User: The site on this Bacteroidota DUF4440 domain-containing protein is mostly beta sheet, with nonpolar side chains among charged and polar ones. How can a 70-residue minibinder cover the greasy parts while accommodating groups that prefer water?

Target: MKKYFLCLTLVLISFSNWAQTKSENAVANSVEAFRKALIDPTESNLKALTSKDLSYGHSSGVLEDQKIFIKKLLSGESDFVTIEFQNQSIQLVEDVAIVRHNLAAHTKDSGVEKDIKIGNVLVWQKQENKWLLIARQAFKLPQ

Starting binder: PPLTPGEQDAAQARYLRNREAGIAQLVAEVRALREIEEALPGGEQEAARRAIEEYVLKRVKQIFPPDPYQ

Advisor: The binder lays two helices and a trailing loop across the sheet. Nothing here is measured; structures and outcomes alike are computed predictions. Each trial builds on, and is compared with, the best design so far.

User: Are Q12L, R49Y and F64H together predicted to impair binding?

Advisor: Yes, severely. Originally, binder Q12 grazes the target, R49 has no lasting contact, and loop residue F64 rests against target V121, V123, A135 and Q137. The variant cannot be placed reliably, and this trial cannot separate the edits.

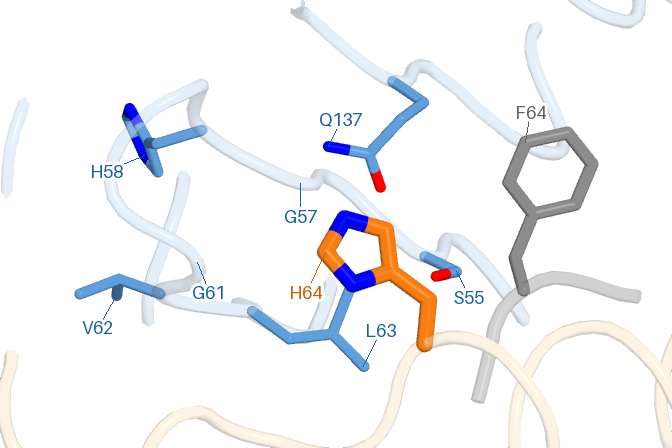
F64H overlaid on the earlier pose near target S55, L63 and Q137, with the old side chain gray, the new one orange and target residues blue. Dashes in these pictures mark polar contacts in a single prediction; the text counts only contacts that most of the models share.

User: Is predicted binding better, worse or the same with L16H, E20L and E53I?

Advisor: Far worse. Binder L16 originally touches target F139, E20 forms a salt bridge with target R100, and E53 has a backbone hydrogen bond with target Q125. Losing nonpolar packing or the charge pair could matter, but no dependable pose emerges.

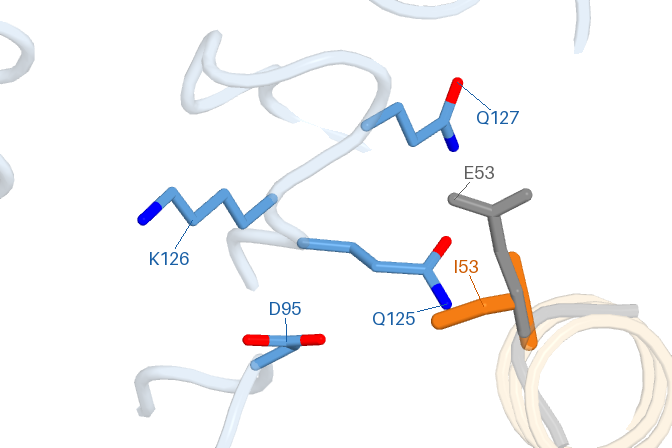
E53I overlaid on the earlier pose near target D95 and Q125.

User: Does the P68A variant lose predicted affinity?

Advisor: No, it is roughly preserved. Alanine gives up proline's contact with target G61, but binder Y69 takes it over, which may compensate. The edit is not kept.

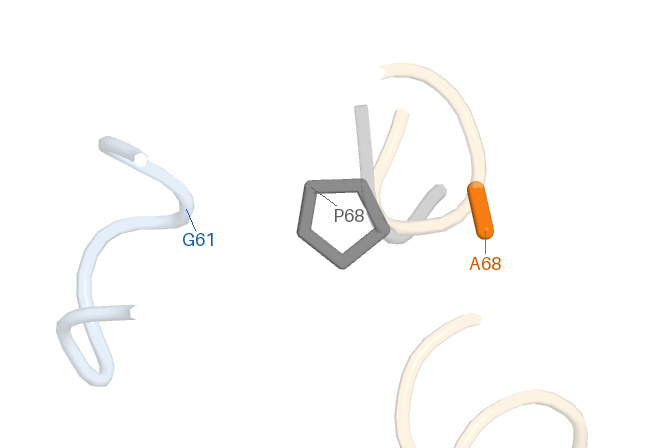
P68A beside target G61.

User: Is F64H alone expected to keep, gain or lose binding?

Advisor: It is expected to lose heavily, leaving no reliable pose. Histidine is smaller and more polar than phenylalanine, so it probably suits target V121, V123 and A135 poorly. This edit could by itself account for the first trial's result.

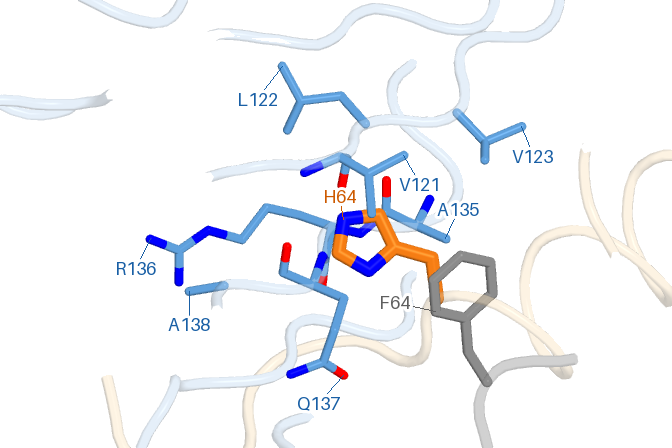
F64H overlaid on the earlier pose near target V121, V123, A135 and Q137.

User: Is I23M predicted to bind worse than the best design so far?

Advisor: Yes, worse. Both side chains reach target I98 from helix 1, but with flexible methionine the pose shifts. Binder L57 leaves target I134, F64 leaves target Q137, and R19 approaches the similarly charged target R100.

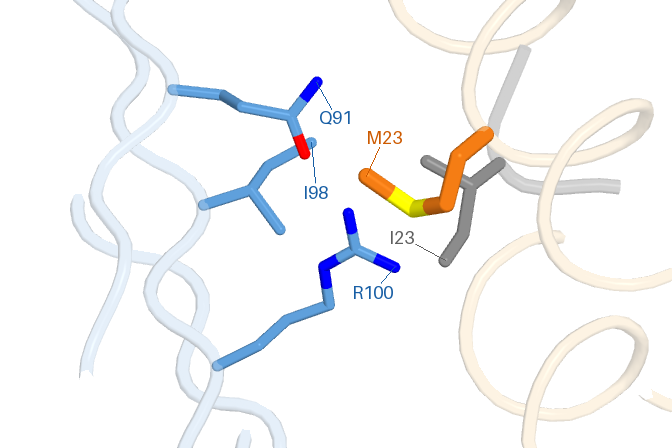
I23M near target I98 and R100, with the old binder overlaid on the new pose.

User: Do Y15N, V30M and V60F impair modelled binding?

Advisor: Yes, greatly. Binder Y15 originally hydrogen-bonds to target Q137, V30 meets target V93, E94 and V96, and V60 meets target I134. Asparagine may fall short and the larger replacements may crowd the sheet, but there is no trustworthy pose to check.

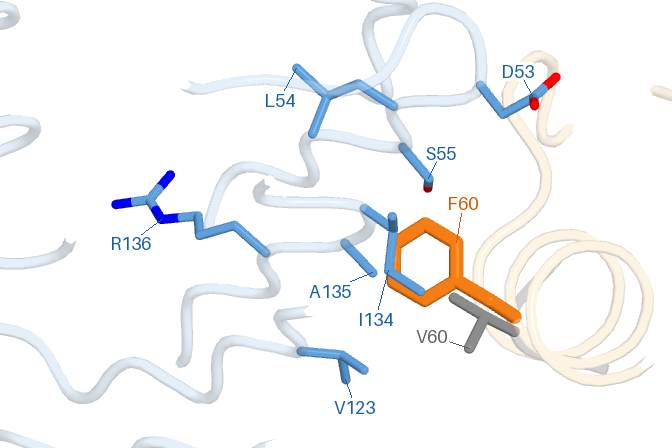
V60F overlaid on the earlier pose near target V123 and I134.

User: How does Q12N compare in predicted binding?

Advisor: It is worse. In helix 1, glutamine brushes target F139 and K140, whereas the shorter asparagine meets target P142. The binder shifts and loses its L57 contact with target I134 and its F64 contact with target Q137, a possible cause shared with I23M.

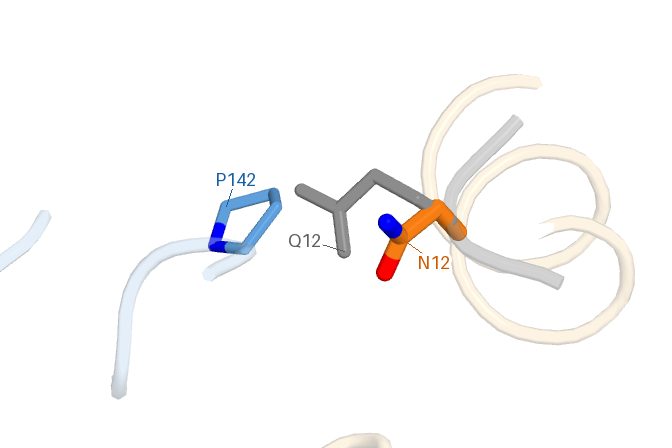
Q12N near target P142, with the old binder overlaid on the new pose.

User: Do Y15Q, V30F and L57H cost predicted affinity?

Advisor: Yes, a great deal. The edits alter the binder's partners for target Q137, the patch around V93, and D53 and I134. With no convincing placement for the variant, the cause stays unresolved.

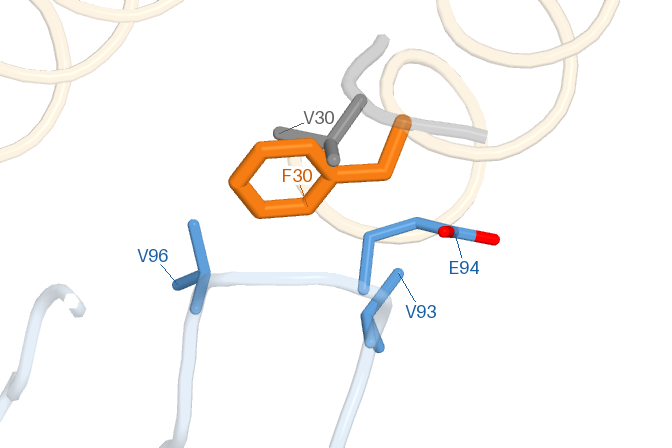
V30F overlaid on the earlier pose near target V93, E94 and V96.

User: Should I expect Y15F, E20D and R31N to keep, gain or lose binding?

Advisor: Expect a large loss. The binder gives up the hydroxyl near target Q137, shortens the acid paired with target R100, and replaces the arginine lying against target V93. Any could contribute, and the new pose is uncertain.

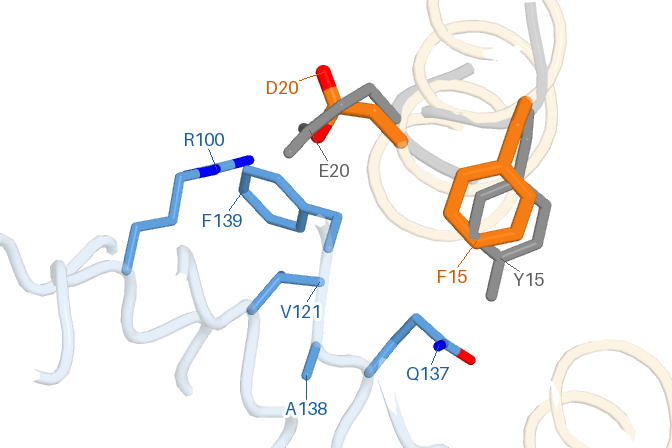
Y15F and E20D overlaid on the earlier pose near target R100, Q137 and F139.

User: Is predicted binding worse with L16Y, I23L and E37K?

Advisor: No, it is better, and all three edits carry forward. Along helix 1, Y16 still meets target F139 and L23 still meets target I98. Binder E37 has no stable partner, whereas K37 forms a salt bridge with target E94, although binder R34 loses its bridge to target D95. Matching that acidic loop plausibly helps, but no edit is isolated.

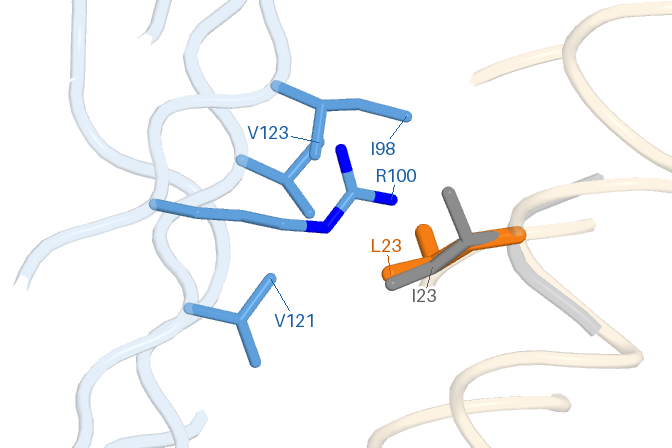
I23L near target I98, R100, V121 and V123.

User: Does R19I impair predicted binding?

Advisor: No, it improves it and is kept. Isoleucine in helix 1 drops arginine's hydrogen bond to target Q137 but still lies against it. Binder Q12 also gains contact with target F139 and a hydrogen bond to the target K140 backbone. A compact nonpolar group may be easier to bury here than a charge.

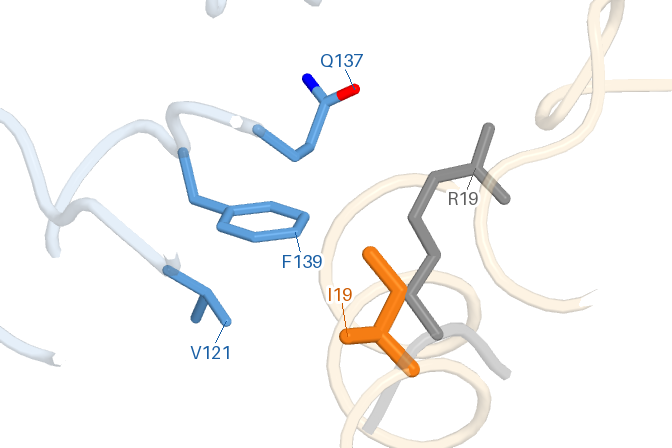
R19I near target V121, Q137 and F139.

User: Is V30L predicted to bind better, worse or the same?

Advisor: About the same, so valine stays. Leucine keeps target V93 and trades target E94 for V96, suggesting room for a slightly longer side chain on this part of helix 1.

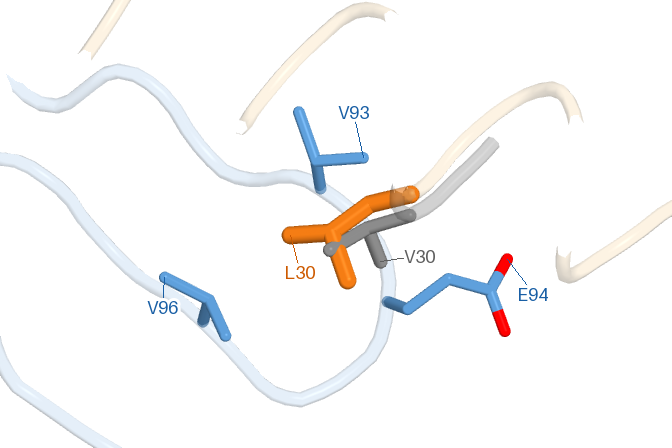
V30L near target V93, E94 and V96.

User: Does E53D lose computed affinity?

Advisor: No, it is about level, and the edit is not kept. This helix 2 position retains its backbone hydrogen bond with target Q125, which should depend little on the side chain. Aspartate also approaches the negative target D95 without an evident net penalty.

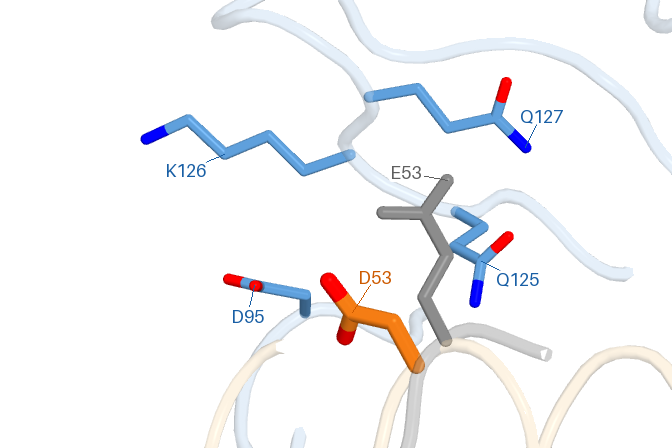
E53D near target D95 and Q125.

User: Are Y16L, V30L and E53R expected to keep, gain or lose binding?

Advisor: They are expected to keep it, and none is adopted. Binder L16 retains target F139 but lacks tyrosine's contact with target V121, while L30 reaches target V96. Binder R53 preserves the backbone bond with target Q125 despite the reversed charge.

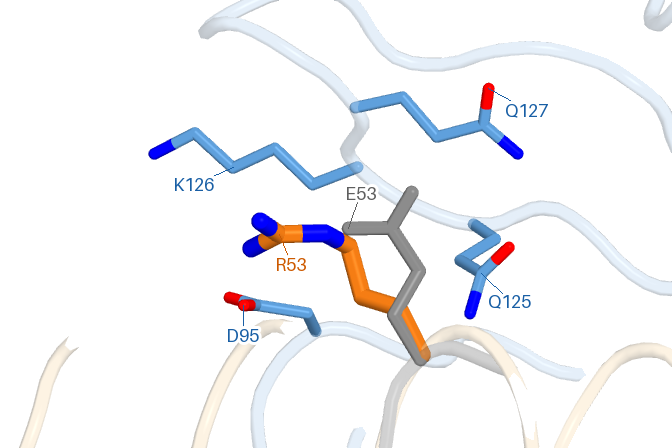
E53R near target D95, Q125 and Q127.

User: Is modelled binding worse with V30L, G42P and E53R?

Advisor: No, it is roughly equivalent, so the best design so far stands. Binder L30 again reaches target V96, and neither glycine nor proline at 42 holds a contact. Binder R53 adds a salt bridge with target D95 while V56 leaves target Q125, so an extra charge pair need not bring a net gain.

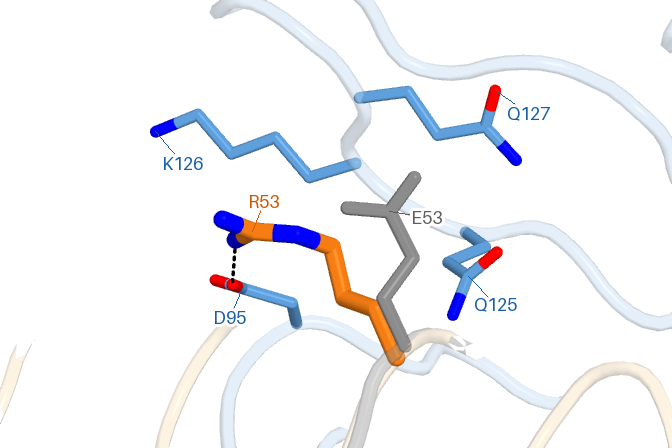
E53R near target D95, Q125 and K126.

User: Is F64V predicted to impair binding?

Advisor: Yes, it is impaired. Phenylalanine spans target V123, A135 and Q137, while valine reaches only A135. Being nonpolar seems insufficient without the ring's reach.

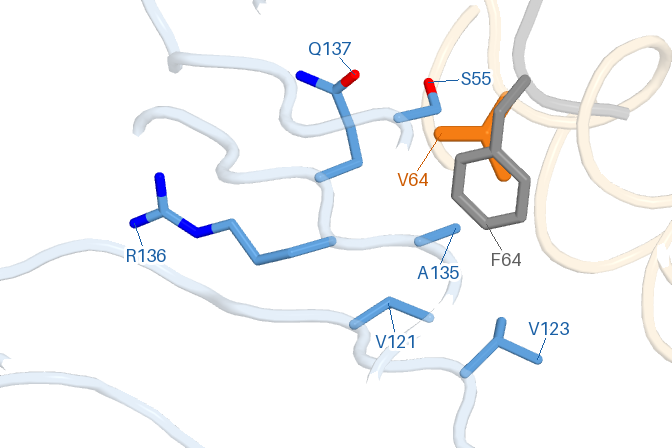
F64V near target V123, A135 and Q137.

User: Is V30F better, worse or the same for predicted binding?

Advisor: Worse. The ring keeps target V93 and E94 and adds V96, but binder V27 loses its contact with target V93. Since leucine is tolerated, phenylalanine may be bulky enough to disturb neighboring packing.

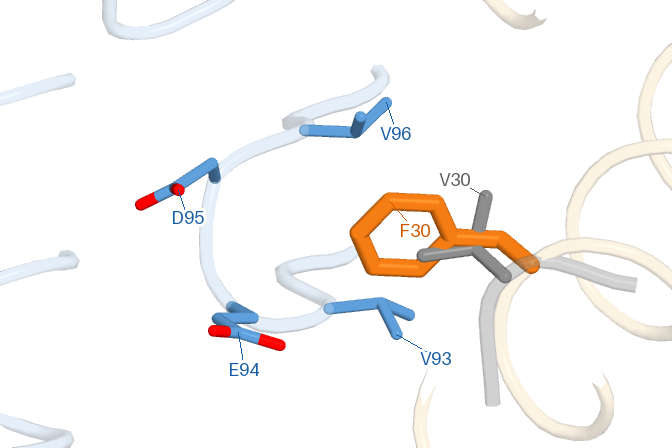
V30F near target V93, E94 and V96.

User: Do R31L, L57N and F64Q lower predicted affinity?

Advisor: Yes, it falls. Binder L31 keeps target V93, but N57 only skims target I134, where leucine sits firmly. Binder Q64 hydrogen-bonds to target S55, Q137 and the R136 backbone while leaving V123 and A135. The new bonds may not repay the lost nonpolar contact, though the edits' shares are unknown.

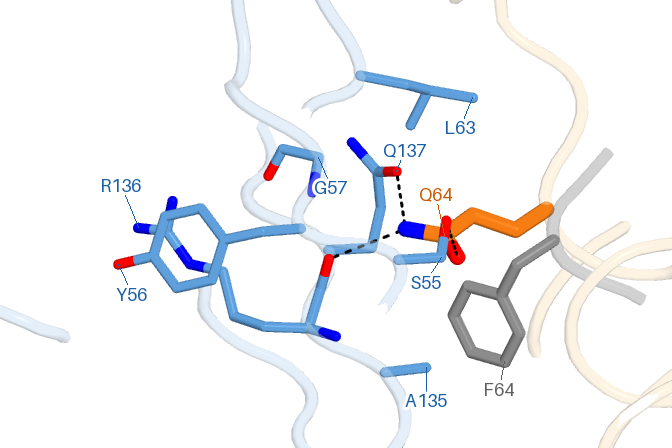
F64Q near target S55, L63, R136 and Q137.

User: Is the variant with Y15F, V56M and V60I predicted to bind worse?

Advisor: Yes, far worse. Binder F15 adds target F139 to Q137, I60 adds target V123 to I134, and M56 keeps target V96 but leaves Q125. Binder K37 loses its bridge to target E94, and Q12 its hydrogen bond to the target S59 backbone. Extra bulk on helix 2 may disturb the fit, but the contacts do not clearly explain so large a drop.

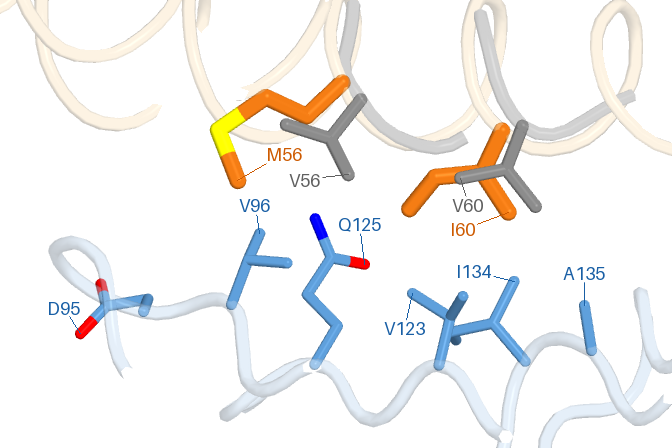
V56M and V60I near target V96, V123, Q125 and I134.

User: Which design ranks best overall?

Advisor: The one carrying L16Y, R19I, I23L and E37K. It is predicted to bind far better than the start, with a confidently modelled interface.

Best design: PPLTPGEQDAAQARYYRNIEAGLAQLVAEVRALREIKEALPGGEQEAARRAIEEYVLKRVKQIFPPDPYQ

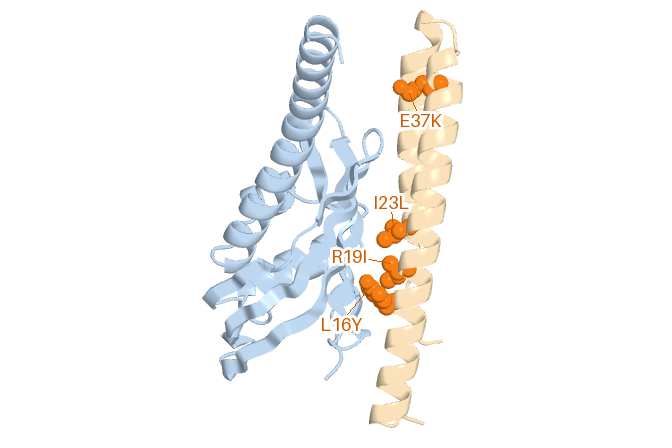
The whole final complex, with the target pale blue, the binder pale orange and side chains that differ from the start as orange spheres.

User: What does this target want from a binder?

Advisor: The predictions favor nonpolar side chains sized to the sheet. The clearest cases in the binder are phenylalanine at 64 over target V123, A135 and Q137, isoleucine rather than arginine at 19 beside target Q137, and valine or leucine at 30 against target V93. The best design also sets Y16 on target F139, L23 on target I98, V56 on target V96, and L57 and V60 on target I134, though their individual worth is less certain.

Around that core, the favored design has glutamine at 12 reaching the target backbone, Y15 beside target Q137, E20 paired with target R100 and K37 with target E94, the last three supported only by combined edits. Binder positions 53 and 68 tolerate the changes tried. The predictions argue against a small or polar residue at binder position 64, phenylalanine at 30, methionine at 23 and asparagine at 12, and they suggest caution about enlarging 56 and 60.